Swapping side chains on a nanobody against hexosaminidase

The target is a hexosaminidase, or possibly one domain of it: MINTVPQIVPQPKSVNFMGRWFSFDGFSNMPCFLVRTFSIPKGSWTIEKVEKQGCGISIEEGKVKIWGNSNIAYATIIQLLMQKKDALPEIVIEESFRFSFRGYHLDIARGGVPTVSTFKDILNWLFLLKYNYFAIYLEDLFP

The starting binder is a nanobody of 112 residues: EVQLVESGGGLVQAGGSLRLSCVASGIDISNHVLAWYRQPPGNERDWVATIAGTLPLYADSVKGRFTVSRDNAKNTLYLQMNSLEPEDTATYYCWDLPHNIWGQGTLVTVSS

Predicted starting complex, target first:
């Protein structure tokens, strides 16, 4: 097992990495739209929503517990999945998000209008990176 | 003008390694969401890897073999490709999300 320290963006309030990564075969109960969007395999791992203050996740072998904002928790799980092949870390993450604004601006005036496929990719990246505001920048259309 | 220019492609034997570079001019790509895509011959463009801040993300087919990184001082995005397979043969493009700008591509050919 490679003991690479997991990366999470934006930086969480706390990260407690136990030093190991588990083999991952997929989730049995991840929401279908996330499975399709991010090509998450179906497998034996489960996600359990628990009551706990704040927002975060904890991962033990075969199970991920999530609390607080489910979209933020799912984004964190998927960030971890996309860093390392078929593996999830033993970890506890407490997120810092509460009432935060996190926006992204797309400048199509210089780079041109994205195709539908590219635009879908942009939106998926914004979800995964925990942006909650998206603006399309055009050149000034008013004098 | 704003440009992304890929380099480092070439012919390599299966099991070999290549390092691709994408140099940006006309914009500062520090802290941008940047990605590598590839287009195999006769196929559609596929996502390969993305870097956002310090977070690297990989398509399943390249995880453990490819490493995406950037050097903000050189305004450059990198893709280190190890353990190359014939299926990795493609034209590789870099992409800057904030400006939706693509480079012209660099061809990678992996022979058996």
């Amino acid at each position: 097992m490679i003991n690479t320290v997991p990366q999470i963006v934006p930086q969480p309030k706390s990260v407690n990495f136990m030093g190991r990564w588990f083999s991952f075969d997929g989730f049995s109960n991840m929401p279908c739209f996330l499975v399709r969007t991010f090509s998450i395999p179906k497998g034996s791992w489960t996600i359990e929503k628990v009551e706990k203050q704040g927002c975060g996740i904890s991962i033990e072998e075969g199970k991920v517990k999530i609390w607080g904002n489910s979209n933020i928790a799912y984004a964190t799980i998927i960030q971890l999945l996309m860093q390392k092949k078929d593996a999830l870390p033993e970890i506890v993450i407490e997120e810092s998000f509460r009432f935060s604004f996190r926006g992204y601006h797309l400048d199509i005036a210089r780079g041109g209008v994205p195709t539908v496929s590219t635009f879908k990719d942009i939106l998926n990246w914004l979800f995964l990176l925990k942006y909650n505001y998206f603006a399309i920048y055009l050149e000034d259309l008013f004098p | 003008e704003v440009q992304l220019v890929e380099s480092g492609g070439g012919l390599v034997q299966a099991g070999g390694s290549l390092r691709l570079s994408c140099v940006a001019s006309g914009i500062d790509i520090s802290n941008h969401v940047l990605a590598w895509y590839r287009q195999p011959p006769g196929n559609e463009r596929d996502w390969v890897a993305t870097i956002a801040g310090t977070l690297p993300l990989y398509a399943d087919s390249v995880k453990g073999r490819f490493t995406v990184s950037r050097d903000n001082a050189k305004n450059t995005l990198y893709l280190q490709m190890n353990s190359l397979e014939p299926e990795d043969t493609a034209t590789y493009y870099c992409w800057d999300l904030p400006h939706n700008i693509w480079g012209q591509g660099t061809l990678v050919t992996v022979s058996s």

The site on the target is largely helical. One stretch supplies Q79, M82 and Q83, and another supplies T118, D121, I122, W125 and L129. Beside them lie strand residues such as Y104 and loop residues such as Q7 and V9. The nanobody starts with its CDR2 loop against Q7, V9, Q79, M82 and W125, and its CDR3 loop against Y104, D107, I122 and W125, with help from CDR1 and the framework.

Every structure and binding outcome here comes from computation, and none is measured. Residues are numbered sequentially along each chain, without an antibody numbering scheme. Each mutant is built on and compared with the parent sequence, meaning the best design up to that point.

The first mutant combines two CDR2 swaps, T50->I and L57->N. Binder T50 rests on target W125, while L57 touches Q79, M82 and W125. Predicted affinity decreases sharply, and the model cannot place the mutant with confidence. Putting a polar amide against methionine and tryptophan is a plausible cause, but the pair does not separate that from the extra bulk at 50.

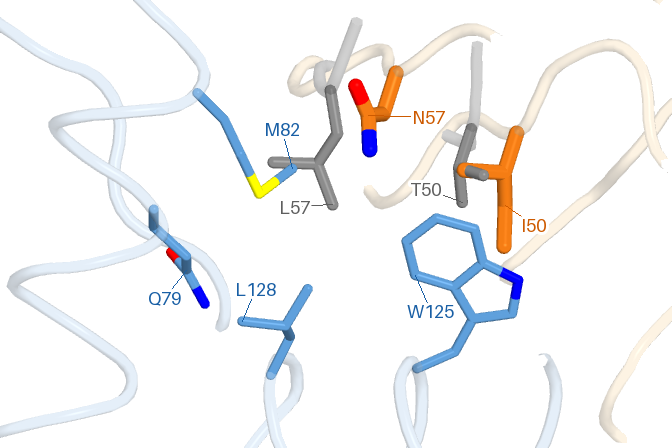
T50->I and L57->N near target Q79, M82, W125 and L128, with old side chains gray, new ones orange and target residues blue. Only one of the repeated predictions is pictured each time, with dashes for its possible hydrogen bonds; only those that persist from model to model count as bonds in the text.

In CDR3, H99->Y and N100->Y are made together. Binder H99 lies against target D107, and N100 touches P114 while hydrogen bonding to the backbone of G112. This mutant scores below the parent sequence and has no dependable pose. Adjacent tyrosines may be too bulky for this target loop, though either swap could be responsible.

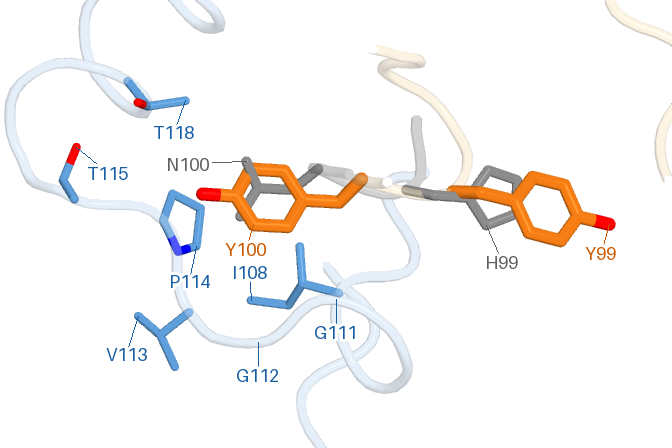
H99->Y and N100->Y beside the target stretch from G111 to T115.

Y58->I changes a CDR2 residue whose backbone hydrogen bonds to the backbone of target M82. The swap is expected to hurt. I58 makes no steady contact, and although a few contacts appear elsewhere, binder W47 leaves M82 and L57 leaves W125. Isoleucine has the same backbone groups as tyrosine, so the inference is that the tyrosine side chain helps hold the loop where that bond can form.

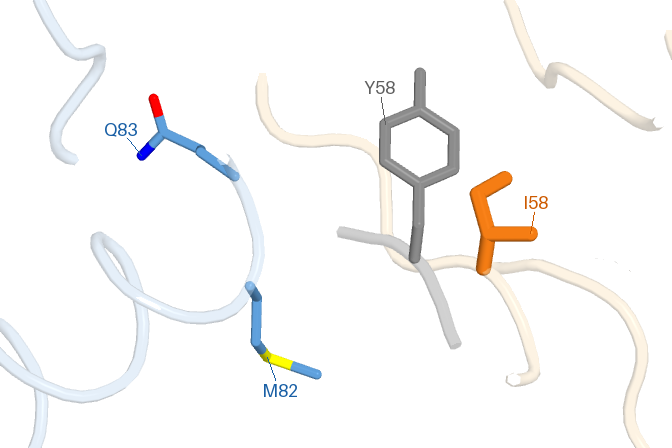
Y58->I with target M82 and Q83.

The next mutant pairs T54->R with L57->I. Binder T54 hydrogen bonds to target Q7, and L57 lies across Q79, M82 and W125. Predicted binding is essentially unchanged. R54 keeps the bond to Q7 and also leans on it, whereas I57 retains only M82. Binder A35 and Y37 now reach W125, which may compensate. Both swaps could be harmless, or their effects could cancel.

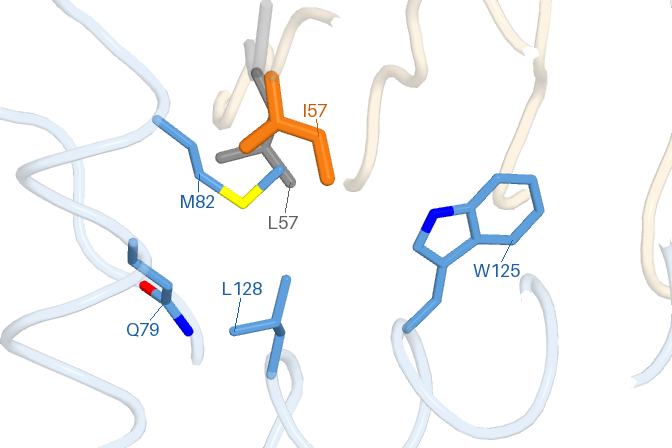
L57->I with target Q79, M82, W125 and L128.

I101->L alters a CDR3 residue that only grazes target G111. The mutant scores about level with the parent sequence. L101 brushes R110 and G111 just as lightly, so exchanging these isomers at the rim probably alters little buried surface.

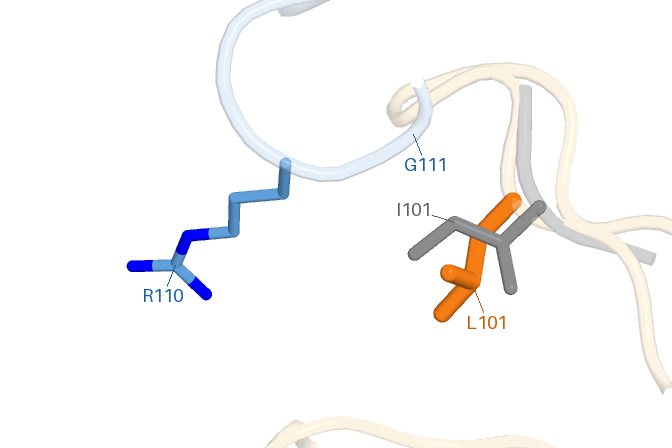
I101->L with target R110 and G111.

P56->A removes a CDR2 proline that sits against target Q7. The computed effect is neutral. A56 has only faint contact with M82 and Q83, and binder L97 gains a backbone hydrogen bond to Y104. Neither the proline ring nor its contact with Q7 seems essential. The starting design is still the parent sequence.

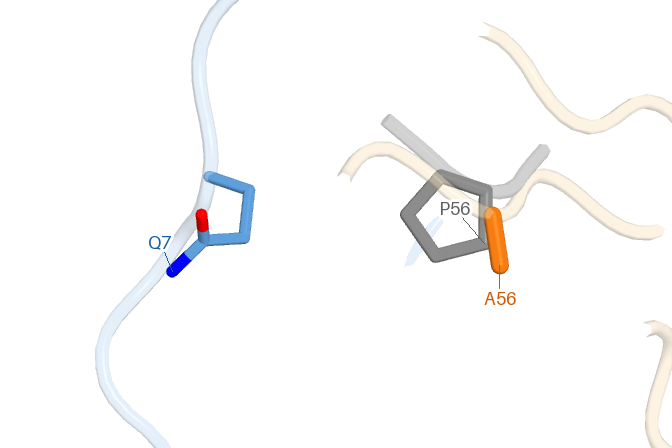
P56->A with target Q7.

L57->M exchanges the branched leucine that touches target Q79, M82 and W125 for an unbranched side chain. Predicted affinity increases, and this mutant becomes the parent sequence. M57 lies against M82 and W125 and gains no new partner, so the contacts alone do not explain the result. Methionine is flexible, and its sulfur interacts well with aromatic rings, so it may simply fit this nonpolar patch more comfortably.

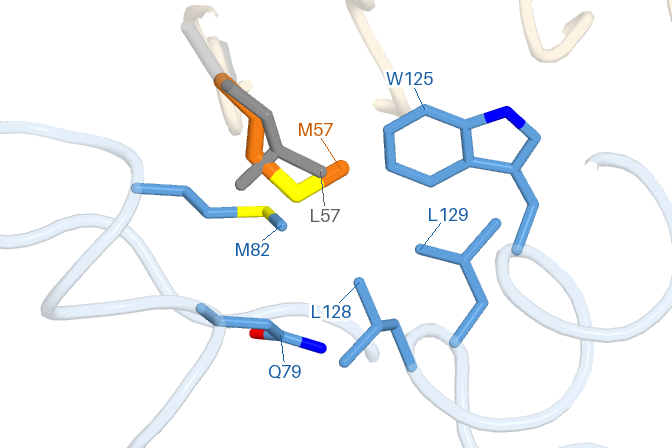
L57->M with target Q79, M82, W125, L128 and L129.

A52->F puts an aromatic ring where the CDR2 alanine meets target L129. The swap is computed to be strongly unfavorable, and no reliable complex emerges. If a methyl group already reaches the target, there is probably no room for a ring, however well its chemistry suits leucine.

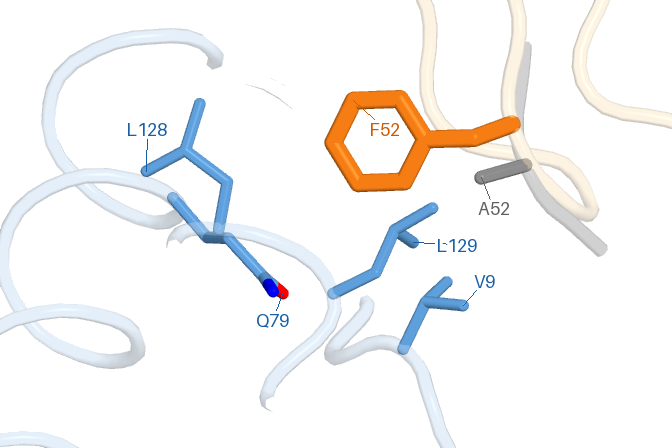
A52->F with target V9, Q79, L128 and L129.

L55->M and L97->S change both loops at once. In CDR2, L55 nestles among target Q7, V9, Q79 and Q83, and in CDR3, L97 rests on Y104 and W125. The mutant scores far below the parent sequence. M55 keeps the same partners. S97 hydrogen bonds to Y104 but gives up the nonpolar contact with both rings, and binder P98 also comes off Y104. Suspicion falls on the serine, whose hydrogen bonds may not repay the lost packing, although the pair cannot prove it.

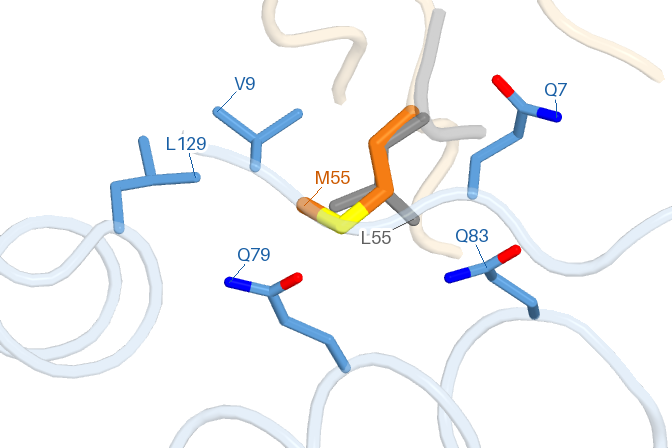
L55->M with target Q7, V9, Q79, Q83 and L129.

Y58->R places a long, charged side chain at the position that shares a backbone hydrogen bond with target M82. Predicted binding is reduced. The bond disappears and R58 hardly reaches M82. Binder V33, A35 and Y37 gain contact with W125, but W47 loses M82 and L55 loses Q7. Those same losses occur with isoleucine at 58, which supports the idea that tyrosine sets the position of this part of the binder.

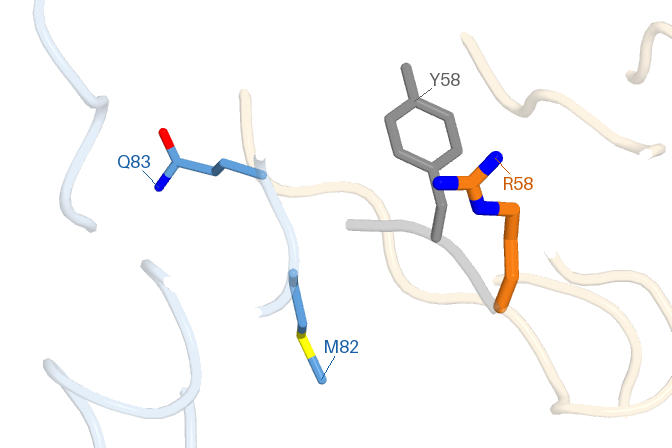
Y58->R with target M82 and Q83.

L97->W enlarges the CDR3 side chain that lies against target Y104 and W125. This is computed to be unfavorable. W97 keeps both partners, reaches L129 and makes a backbone hydrogen bond to Y104. Its neighbors lose ground, however: binder M57 parts from W125, W95 from T118 and P98 from Y104. The large ring seems to make its own contacts by displacing others.

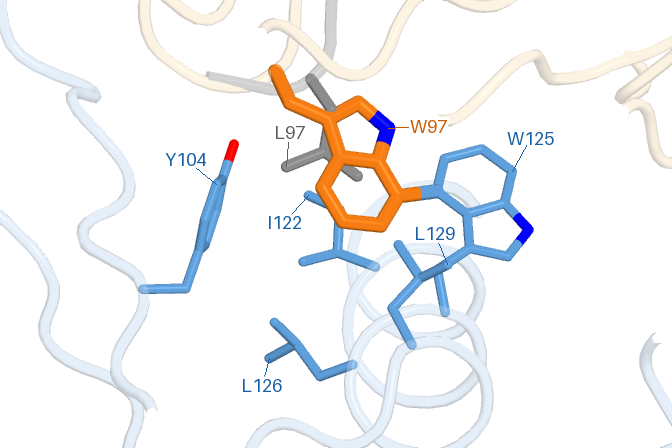
L97->W with target Y104, I122, W125, L126 and L129.

L55->S puts a small polar residue where leucine spans target Q7, V9, Q79 and Q83. Predicted affinity decreases. S55 touches only V9, and the pose shifts. Binder V33 moves onto Y104, Y37 trades its hydrogen bond with D121 for one with W125, and the bonds from T54 to Q7 and from Y58 to M82 are lost. A sizeable nonpolar side chain at 55 probably anchors CDR2.

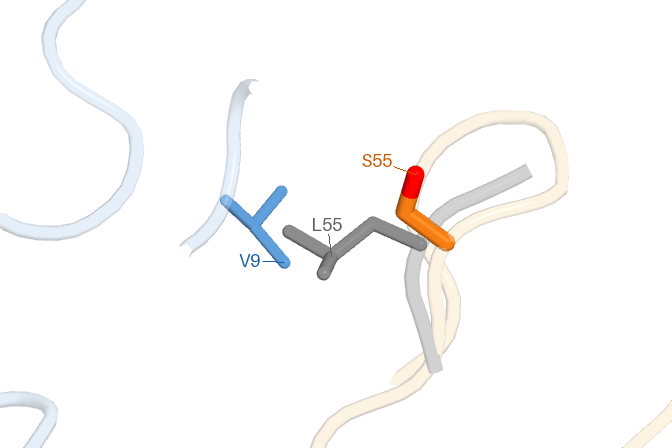
L55->S with target V9, the old binder laid onto the new pose.

M57->N replaces the methionine lying on target M82 and W125 with a short amide. The swap is expected to hurt badly, and the binder's placement becomes uncertain. Asparagine sheds water at a cost that this nonpolar patch is unlikely to repay. Its effect alone could account for the earlier result with T50->I, which leaves that swap unjudged.

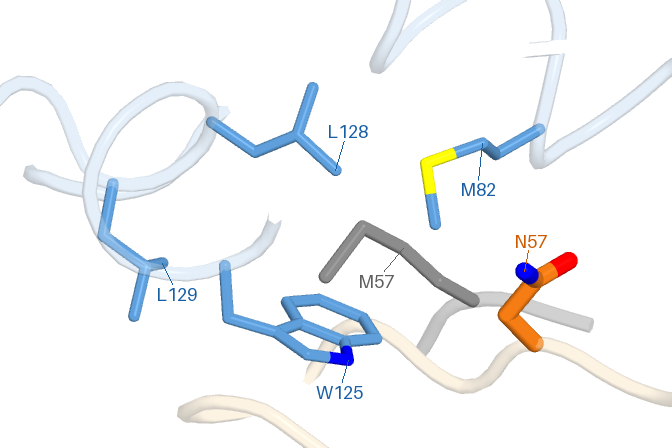
M57->N with target M82, W125, L128 and L129.

L97->A comes together with N100->L in CDR3. Binder L97 contacts target Y104 and W125, while N100 touches P114 and hydrogen bonds to the G112 backbone. Predicted binding is greatly reduced, with no trustworthy pose to inspect. Alanine may leave a gap beside the rings, and leucine has no side-chain group for hydrogen bonding. Either change could matter.

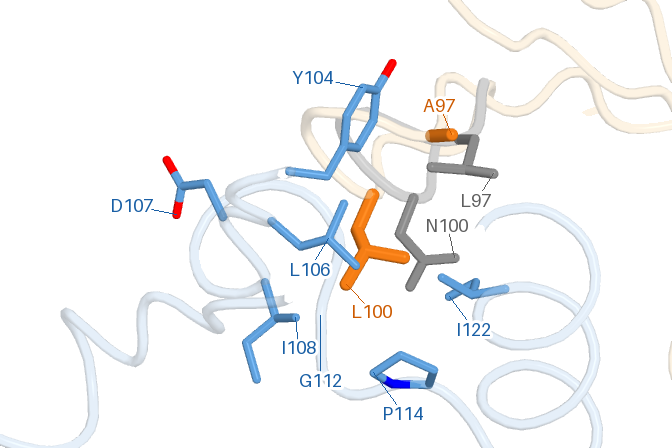
L97->A and N100->L with target Y104, L106, D107, G112, P114 and I122.

Another mutant joins L55->Y to P98->E. Binder L55 sits among target Q7, V9, Q79 and Q83. P98 in CDR3 touches Y104 and shares a backbone hydrogen bond with D107. Together the swaps score far below the parent sequence, and the model settles on no convincing arrangement. Tyrosine may overfill the space at 55, or glutamate may be repelled by D107, and the two explanations cannot be told apart.

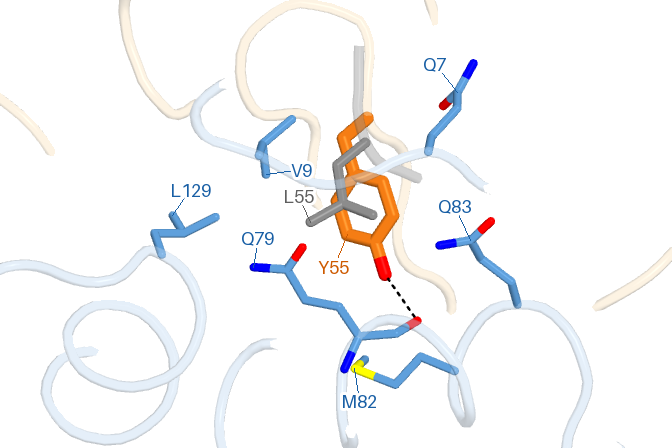
L55->Y with target Q7, V9, Q79, M82, Q83 and L129.

P98->Q gives a neutral amide to the position that contacts target Y104 and the backbone of D107. Predicted binding is improved, and the swap joins M57 in the parent sequence. Q98 hydrogen bonds to Y131 in place of the old contacts. Binder L97 gains a backbone bond to Y104 and Y37 a hydrogen bond to W125, while H99 leaves D107 and N100 moves from P114 to L106. Removing proline probably lets CDR3 resettle, with glutamine supplying an uncharged partner for the tyrosine.

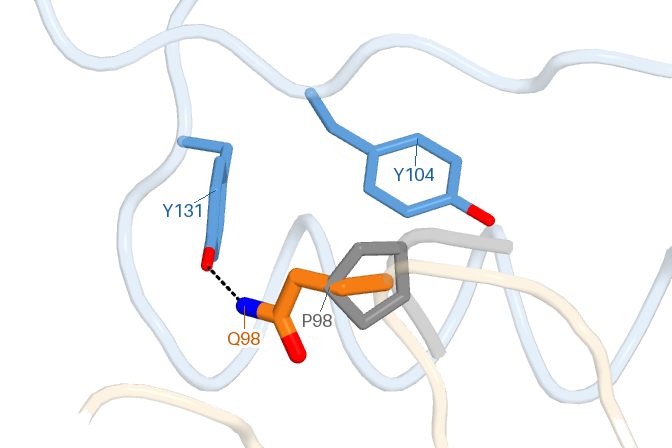
P98->Q with target Y104 and Y131.

G53->E and T54->E introduce adjacent acidic residues into CDR2. Binder G53 has no steady target contact, and T54 hydrogen bonds to Q7. The pair is computed to be favorable, and both swaps are kept. E53 lies against V9, and E54 only skims Q7. Binder W95 gains contact with D121, while Y37 loses its hydrogen bond to D121 and L55 loses Q79. The new contact with V9 may help, but no salt bridge from either glutamate explains the gain, and neither swap can be credited alone.

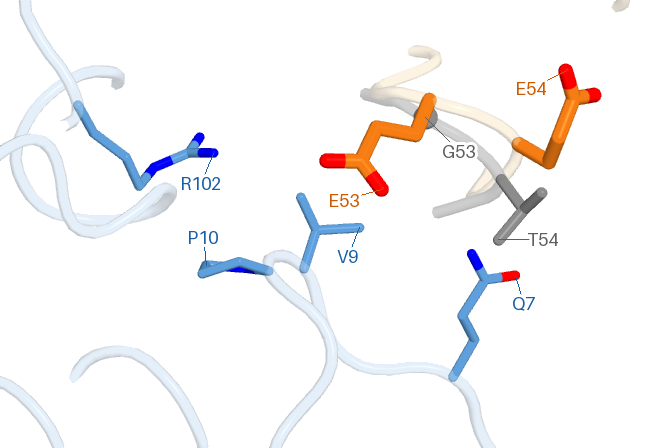
G53->E and T54->E with target Q7, V9, P10 and R102.

The best design overall carries G53->E, T54->E, L57->M and P98->Q. It scores far above the starting design, and its interface is predicted with confidence. Its sequence is: EVQLVESGGGLVQAGGSLRLSCVASGIDISNHVLAWYRQPPGNERDWVATIAEELPMYADSVKGRFTVSRDNAKNTLYLQMNSLEPEDTATYYCWDLQHNIWGQGTLVTVSS

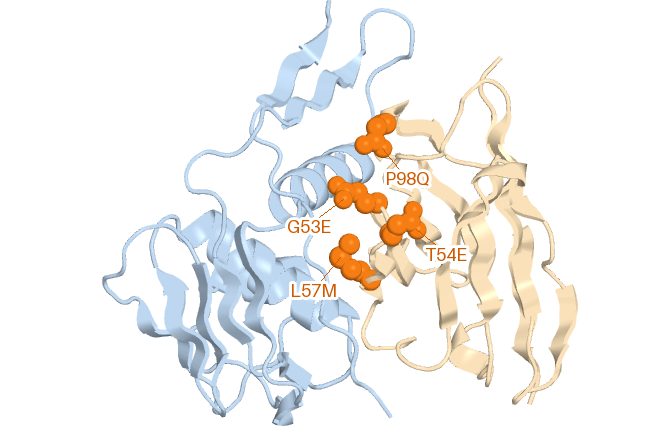
The whole final complex, with the target pale blue, the binder pale orange and side chains that differ from the start as orange spheres.

The predictions favor a binder that covers the nonpolar surface around target M82, I122, W125 and L129 with side chains of well-matched size. Binder W47, T50, M57 and W95 surround W125, with methionine preferred to leucine at 57. Leucine suits 55, against Q7, V9 and Q83, and also 97, against Y104 and I122. Alanine suits 52 beside L129, and tyrosine at 58 preserves the backbone bond to M82.

Polar groups are favored around that core: glutamine at 98 for target Y131, and the glutamate pair at 53 and 54. In the final model, framework R45 also forms a salt bridge with D121, W102 hydrogen bonds to T118, and K63 bonds to the L81 backbone, though no swap tests these. Positions 56 and 101 tolerate the modest changes tried.

The predictions argue against large rings at 52 and 97, small polar residues at 55 and 57, and isoleucine or arginine at 58. Shrinking L97 also looks risky, though that evidence comes only from paired swaps. On this target, a new contact is expected to help only when it does not cost too much of the fit around it.